User: A tyrosine on one strand of my target, an oomycete dynein light chain, sits surrounded by aromatic side chains from a 70-residue minibinder. How should I judge mutations to this binder?

Target: DEVSAIVQDAVLSVLEGNVYDNAKANDWVNMVTNACTEDLRRLCPNFKYIVTCYVRQRKGAGLEVSSGAYWDEKSDGSCTVSWENATIAAVLYVYGLAI

Starting binder: SDEEVEELLELLEEFEELHEDFASDPGNFKENFEDFAEKAQEMAEKIEEVNEELDDDEFNISIKVPIVLP

Computed backbone of the complex, before any changes:
Amino acid sequence: DEVSAIVQDAVLSVLEGNVYDNAKANDWVNMVTNACTEDLRRLCPNFKYIVTCYVRQRKGAGLEVSSGAYWDEKSDGSCTVSWENATIAAVLYVYGLAI
Amino acid sequence: SDEEVEELLELLEEFEELHEDFASDPGNFKENFEDFAEKAQEMAEKIEEVNEELDDDEFNISIKVPIVLP
């Protein structure tokens, strides 16, 4: 859905092509959450949001993108997006409360 | 150390359980929204504290405090 696409785009725009670097990880988390929040406010301006993002080092191989979401634009919802590349694993939890 | 990595992984599991529990009770989102955000923030701060004790070549994580918007 559109919420999931927004979150995935935010993650890709910041993390794609990068190698885990502990010095940059905090900046990446801030960039992803800011991009996500900005787009969500445009899509659903009458919601409160909780957006939690973590980025951790991976020591495995493989690229994997997955998401699970239930979000009705007229009611409360939640969305979880996981993204990985060879060295980075990121998870975002997004919750919306209609106001 | 192994002990600190184990503590960090345990905190991360509890953090994920907190999110799963909140998501499973959508009927109470309005009542619980801010309390959940505060608890998630507290757990994220603990995770960051433990992570600061780890070397760069161990297990590392960076986490953002939840944002609540009007």
């Amino acid at each position: 859905d559109e919420v999931s696409a927004i979150v995935q785009d935010a993650v890709l725009s910041v993390l794609e092509g990068n190698v885990y670097d502990n010095a940059k990880a905090n900046d990446w988390v801030n960039m992803v959450t800011n991009a996500c929040t900005e787009d969500l406010r445009r899509l659903c301006p009458n919601f409160k949001y909780i957006v939690t993002c973590y980025v951790r080092q991976r020591k495995g191989a493989g690229l994997e993108v997955s998401s699970g979401a239930y979000w009705d634009e007229k009611s409360d919802g939640s969305c979880t997006v996981s993204w990985e590349n060879a060295t980075i694993a990121a998870v975002l939890y997004v919750y919306g409360l209609a106001i | 150390s192994d002990e600190e990595v184990e503590e960090l992984l345990e905190l991360l599991e509890e953090f994920e359980e907190l999110h799963e529990d909140f998501a499973s009770d959508p009927g109470n989102f309005k009542e619980n929204f801010e309390d959940f955000a505060e608890k998630a923030q507290e757990m994220a701060e603990k995770i960051e504290e433990v992570n600061e004790e780890l070397d760069d070549d161990e297990f590392n994580i960076s986490i953002k405090v939840p944002i609540v918007l009007p």

Advisor: The complexes are computed models, so every structure and outcome is a prediction rather than a measurement. That tyrosine is target Tyr95, on a sheet covered by the binder's two helices. A binder strand also pairs with the sheet's edge. Each step is compared with the parent sequence, the best design so far.

User: Binder Phe36 rests against target Ile50 and Tyr95, and binder Ile63 against target Tyr54. Where does F36D with I63S land relative to the parent sequence?

Advisor: Below it, in the predictions. Ser63 still reaches target Tyr54, but Asp36 has no lasting contact. Both mutations put polar groups on a largely nonpolar face, so either could be responsible.

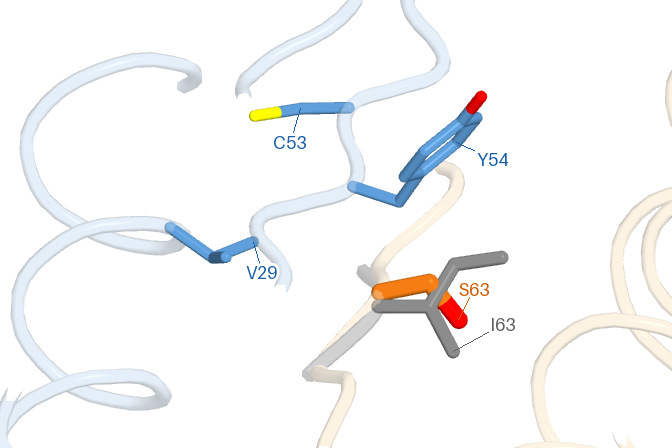
I63S beside target Val29, Cys53 and Tyr54, with the old side chain gray, the new one orange and target residues blue. In every panel, a dashed line is a polar contact in that particular model; some don't hold up in repeat predictions, and the text doesn't count them.

User: Binder His19 touches target Thr52 and Tyr93 and hydrogen-bonds to Tyr95. Any binding penalty from H19Q?

Advisor: None; it's a predicted bonus, and H19Q is carried forward. Gln19 still meets target Tyr93 and hydrogen-bonds to Tyr95. A flexible amide may suit these tyrosines better than a ring, though no added contact explains the gain.

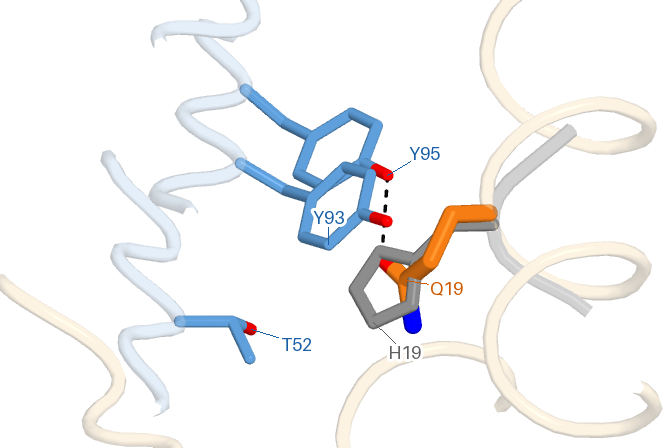
H19Q among target Thr52, Tyr93 and Tyr95.

User: Binder Glu16 and Gln19 hydrogen-bond to target Tyr54 and Tyr95, respectively. Does E16D with Q19K make the binder less effective?

Advisor: Yes, far less effective by prediction, with no reliable bound arrangement. Aspartate may be too short, and lysine's charge may be unwelcome among aromatic rings.

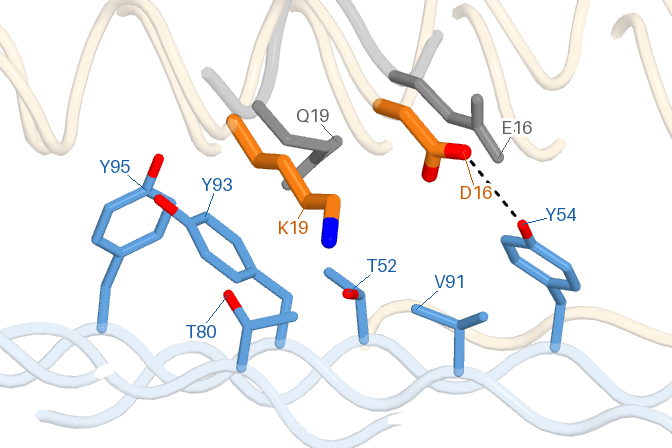
E16D and Q19K near target Tyr54, Tyr93 and Tyr95.

User: Binder Phe29 covers target Asp76, Gly77 and Tyr95, while binder Lys64 touches target Val29 and hydrogen-bonds to Asn30. Is F29N with K64Q bad news for binding?

Advisor: Yes, predicted binding suffers badly. Asn29 makes no stable contact. Gln64 retains the backbone bond to target Cys53 but leaves Asn30 for Thr33. Both the missing ring and the lost hydrogen bond may matter.

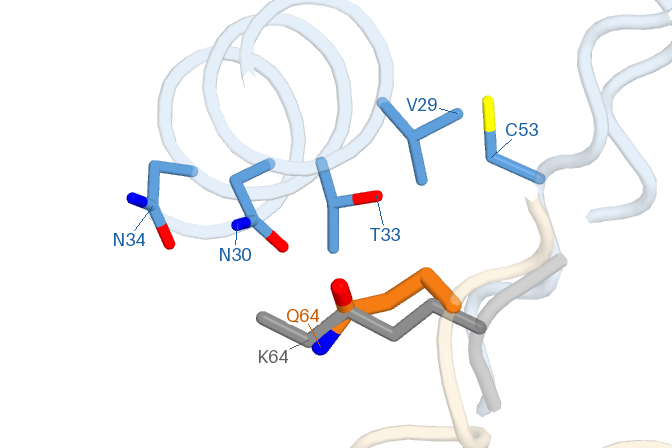
K64Q with target Val29, Asn30, Thr33 and Cys53.

User: Binder Val68 lies against target Thr37 and Arg41, its backbone paired with Tyr49. Where does V68L land?

Advisor: On par with the parent sequence in predicted binding, so valine stays. Leu68 preserves the pairing and trades packing against target Arg41 for Tyr49. The backbone bond, available to either residue, may be what counts.

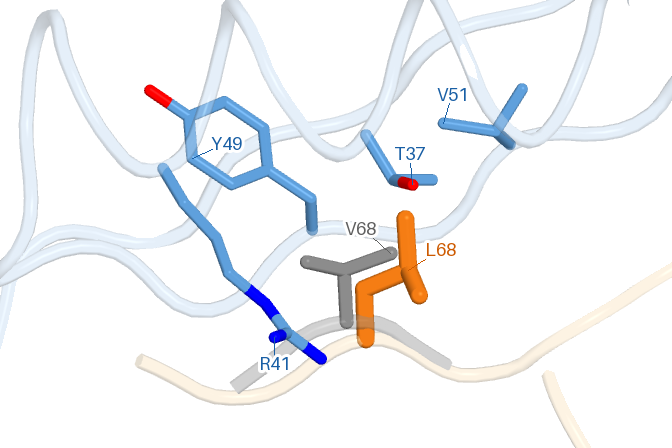
V68L beside target Thr37, Arg41 and Tyr49.

User: Binder Phe22 touches target Tyr95, and binder Glu34 forms a salt bridge with target Lys48. Any penalty from F22L with E34F?

Advisor: Yes, a predicted penalty. Both replacements touch the same partners, but Phe34 cannot pair with a charge, and binder Phe33 loses target Tyr95. The broken bridge or looser aromatic packing could explain it.

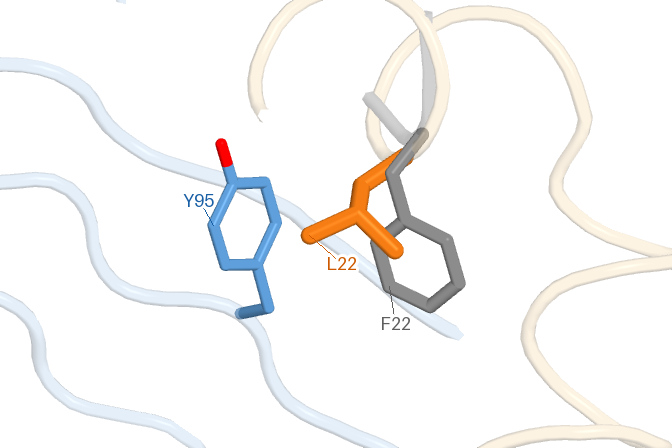
F22L against target Tyr95.

User: Binder Phe33, on the second helix, spans target Lys48, Tyr49, Ile50, Tyr95, Gly96 and Leu97. Does F33V render the binder less effective?

Advisor: Yes, less effective in the models. Val33 reaches only target Ile50 and Leu97. Binder Phe36 and Ala37 also lose target Ile50, and the neighboring salt bridge opens, suggesting that the large ring seats this stretch of helix.

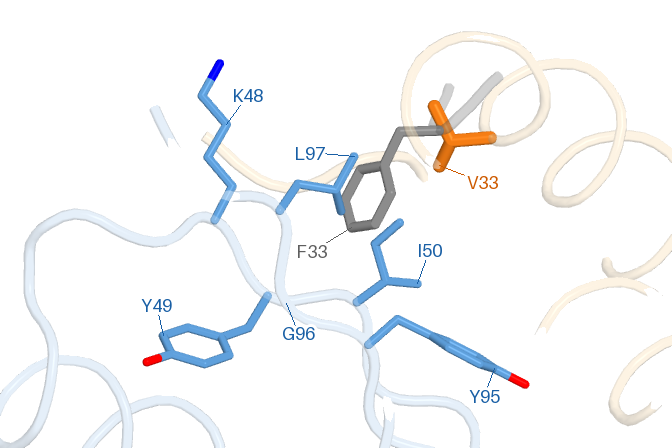
F33V amid target Lys48, Ile50, Tyr95 and Leu97.

User: Binder Leu12 leans on target Tyr54, and binder Lys30 grazes target Leu97. Is L12Y with K30N bad news?

Advisor: Yes, computed binding falls sharply, and the binder cannot be placed with confidence. Tyrosine might crowd the first helix against the sheet, but its effect cannot be separated from asparagine's.

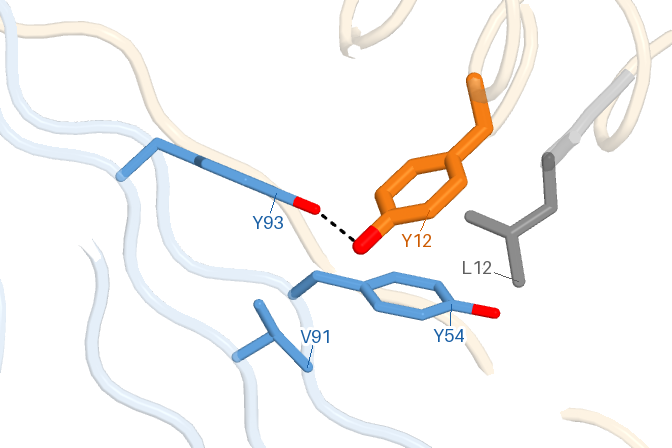
L12Y near target Tyr54, Val91 and Tyr93.

User: Binder Phe33 fills the patch around target Ile50, beside binder Glu34's bridge to target Lys48. Where does F33D with E34Q land?

Advisor: Below the parent sequence, as modelled. Asp33 takes over the bridge and touches target Leu97, while binder Gln34 only brushes target Lys48. A relocated charge pair apparently cannot make up for what is removed.

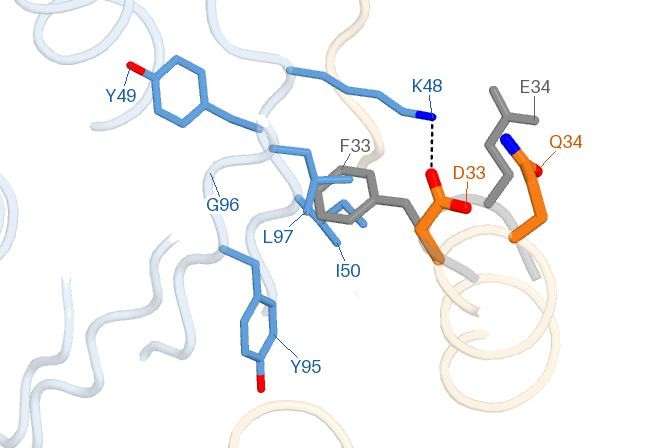
F33D and E34Q with target Lys48, Ile50 and Leu97.

User: Any penalty from E34Q alone, at the binder's partner for target Lys48?

Advisor: Yes, a computed penalty. Gln34 holds no persistent contact. Since glutamine is about glutamate's size but neutral, the negative charge probably matters here.

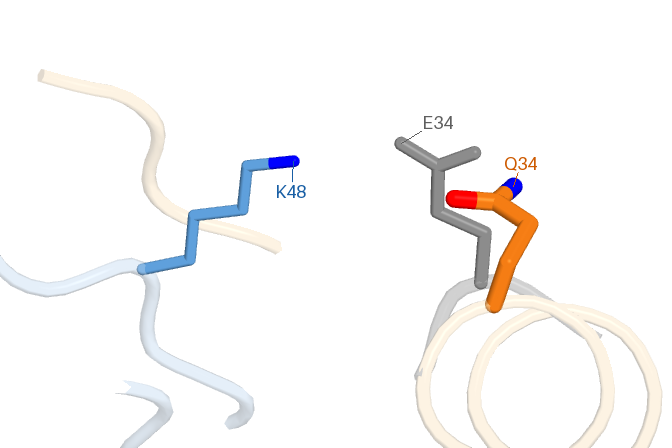
E34Q beside target Lys48.

User: Binder Phe36 contacts target Ile50 and Tyr95, and binder Val68 contacts target Thr37 and Arg41. Does F36A with V68W leave the binder less effective?

Advisor: Yes, much less effective by prediction. Trp68 reaches target Arg41, Pro45 and Tyr49, but binder Ala36 loses touch with the sheet. A gap over target Ile50 is a plausible cause, though tryptophan's bulk may contribute.

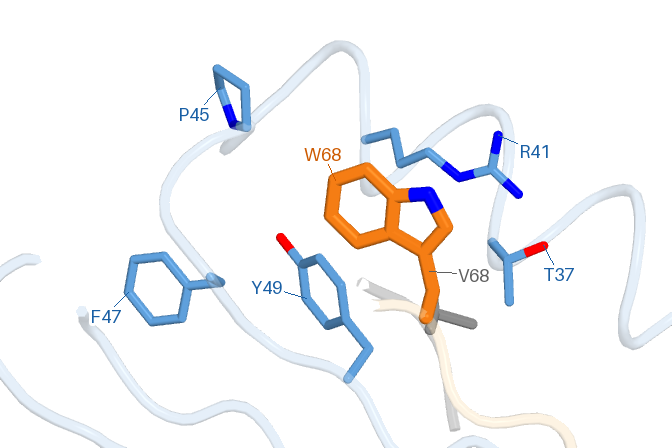
V68W near target Arg41, Pro45 and Tyr49.

User: Binder Ile61 sits against target Tyr54 and Arg56. Is I61W bad news when combined with F36S, which replaces the ring over target Ile50?

Advisor: Yes, expected binding drops steeply, leaving no trustworthy complex to inspect. Every variant lacking binder Phe36 fares poorly, which suggests the ring matters, but each carries a second mutation.

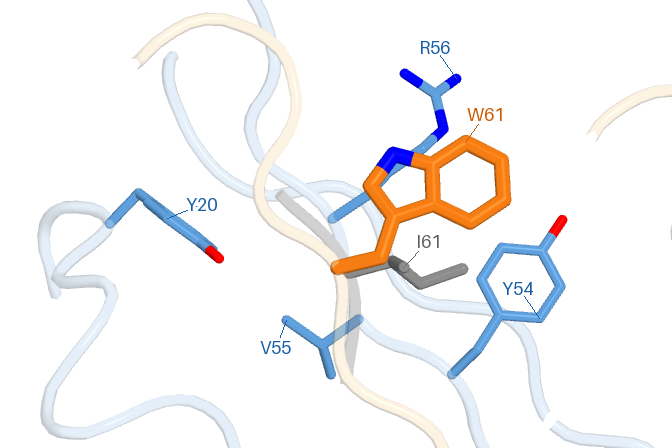
I61W among target Tyr20, Tyr54 and Arg56.

User: With binder Phe33 spanning target Ile50 and Tyr95, and binder Ile61 on target Tyr54 and Arg56, where does F33L with I61L land?

Advisor: Below the parent sequence in the predictions. Leu61 keeps both partners, but Leu33 reaches only target Ile50 and Leu97, and the salt bridge disappears. The resemblance to F33V suggests that being hydrophobic is not enough without the ring's breadth.

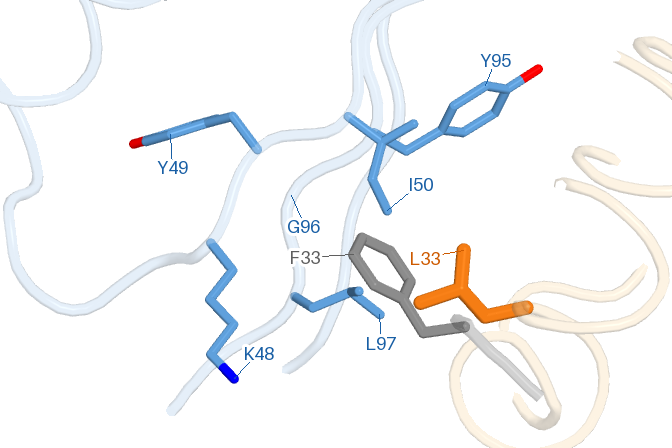
F33L with target Ile50, Tyr95 and Leu97.

User: Binder Pro66 pairs with the backbone of target Val51, and binder Leu69, in the tail, touches target Lys48. Any penalty from P66Q with L69H?

Advisor: None; the models show a bonus, and both join the parent sequence. Gln66 keeps the pairing and adds a hydrogen bond to target Thr33. The backbone of binder His69 bonds to target Arg41, and binder Pro70 meets target Phe47. Polar links to the target's helix may help, though neither mutation earns the credit alone.

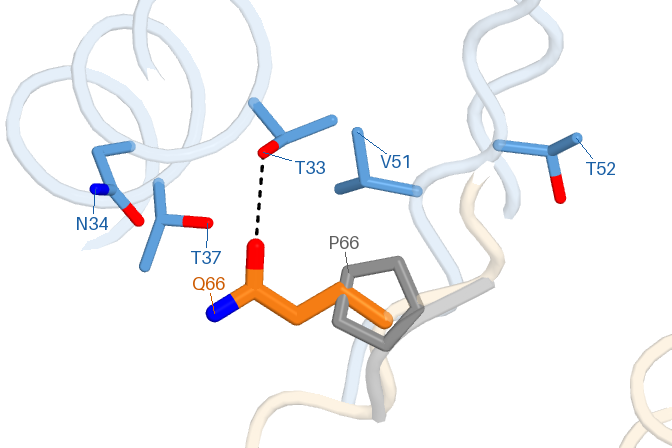
P66Q beside target Thr33 and Val51.

User: Binder Leu12 contacts target Tyr54, and binder Ala23 skims target Ser78 and Tyr95. Does L12Y with A23L make the binder less effective?

Advisor: Yes, less effective as computed. Tyr12 meets target Tyr54 and binder Leu23 meets target Tyr95. However, binder Glu16 switches from target Tyr54 to Tyr93, and binder Gln19 loses a backbone bond to target Tyr95. Added bulk may displace the first helix.

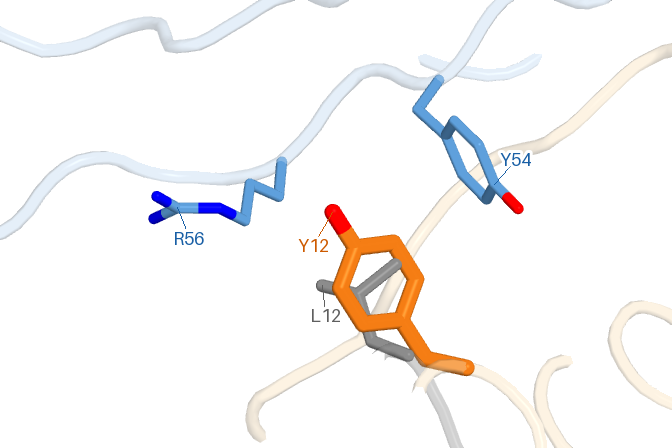
L12Y near target Tyr54 and Arg56.

User: Binder Glu48 and Asn51, late in the second helix, have no regular target partners. Is E48M with N51K bad news?

Advisor: No, good news: predicted binding rises, and both are kept. Lys51 hydrogen-bonds to target Asn22, and binder Asn60 gains a bond to target Gln57. Lysine's length may bring the target loop within reach. Binder Met48 makes no consistent contact but could help indirectly.

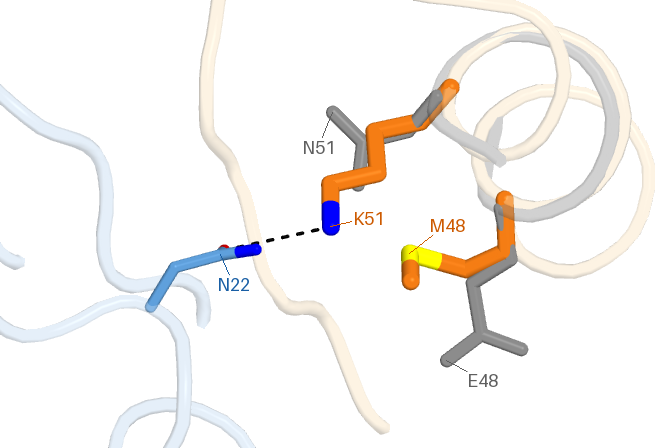
N51K and E48M with target Asn22.

User: Binder Ile63 rests on target Tyr54. Where does I63V land?

Advisor: On par by prediction, so isoleucine remains. Val63 touches the same tyrosine, and a smaller branched, nonpolar side chain seems sufficient on this strand.

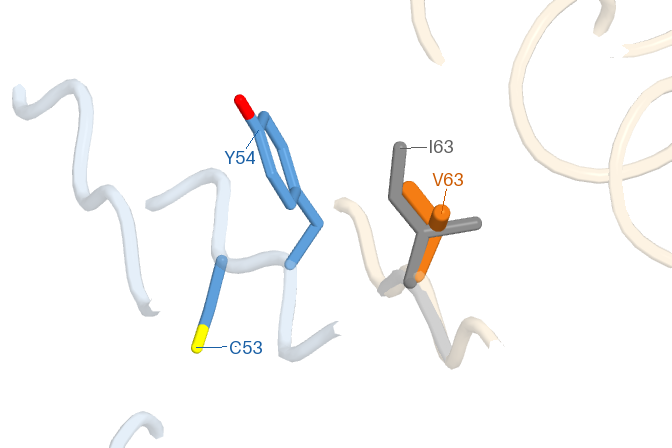
I63V against target Cys53 and Tyr54.

User: Binder Glu16 hydrogen-bonds to target Tyr54. Any penalty from E16Q?

Advisor: None predicted, and no bonus either, so glutamate stays. Gln16 makes the same bond, suggesting that reach and hydrogen bonding matter more here than charge.

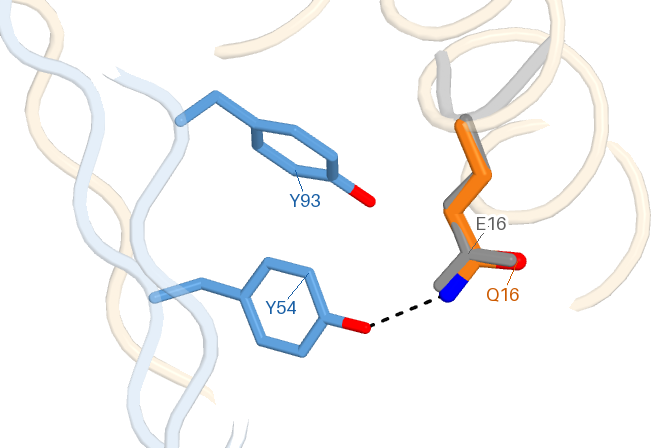
E16Q near target Tyr54 and Tyr93.

User: Binder Phe15 covers target Thr52, and binder Val68 touches target Thr37, Arg41 and Tyr49. Does F15L with V68L render the binder less effective?

Advisor: Yes, far less effective in the models. Leu68 keeps those partners, but Leu15 moves from target Thr52 to Tyr54, which binder Ile61 no longer touches. V68L alone is neutral in an earlier parent sequence, so the lost ring is the likelier cause.

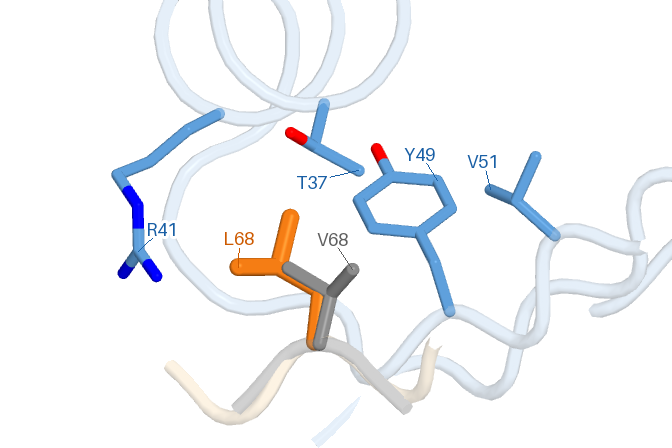
V68L with target Thr37, Arg41 and Tyr49.

User: Which design comes out best overall?

Advisor: The one carrying H19Q, E48M, N51K, P66Q and L69H. Its predicted binding is far better than the starting binder's, and its interface is modelled with confidence.

Final binder: SDEEVEELLELLEEFEELQEDFASDPGNFKENFEDFAEKAQEMAEKIMEVKEELDDDEFNISIKVQIVHP

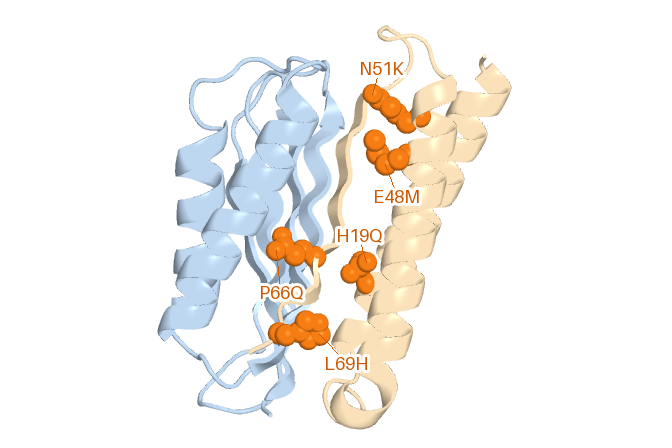
The final complex, with the target pale blue, the binder pale orange and the mutated side chains as orange spheres.

User: What does this target want from a binder?

Advisor: The predictions favor aromatic cover for its sheet. The clearest case is binder Phe33 over target Ile50, Tyr95 and Leu97, with paired mutations also pointing to binder Phe15, Phe29 and Phe36. Around those rings, they favor a negative charge at binder position 34 for target Lys48, glutamine at 19 for target Tyr95, and glutamate or glutamine at 16 for target Tyr54.

Along the sheet's edge, they favor a backbone-paired binder strand, accepting isoleucine or valine at 63 and valine or leucine at 68. Binder Gln66 with His69, and Lys51 with Met48, are favored as pairs that add peripheral hydrogen bonds. The models argue against shrinking the central rings or neutralizing binder Glu34 and, less certainly, against adding bulk beneath the first helix.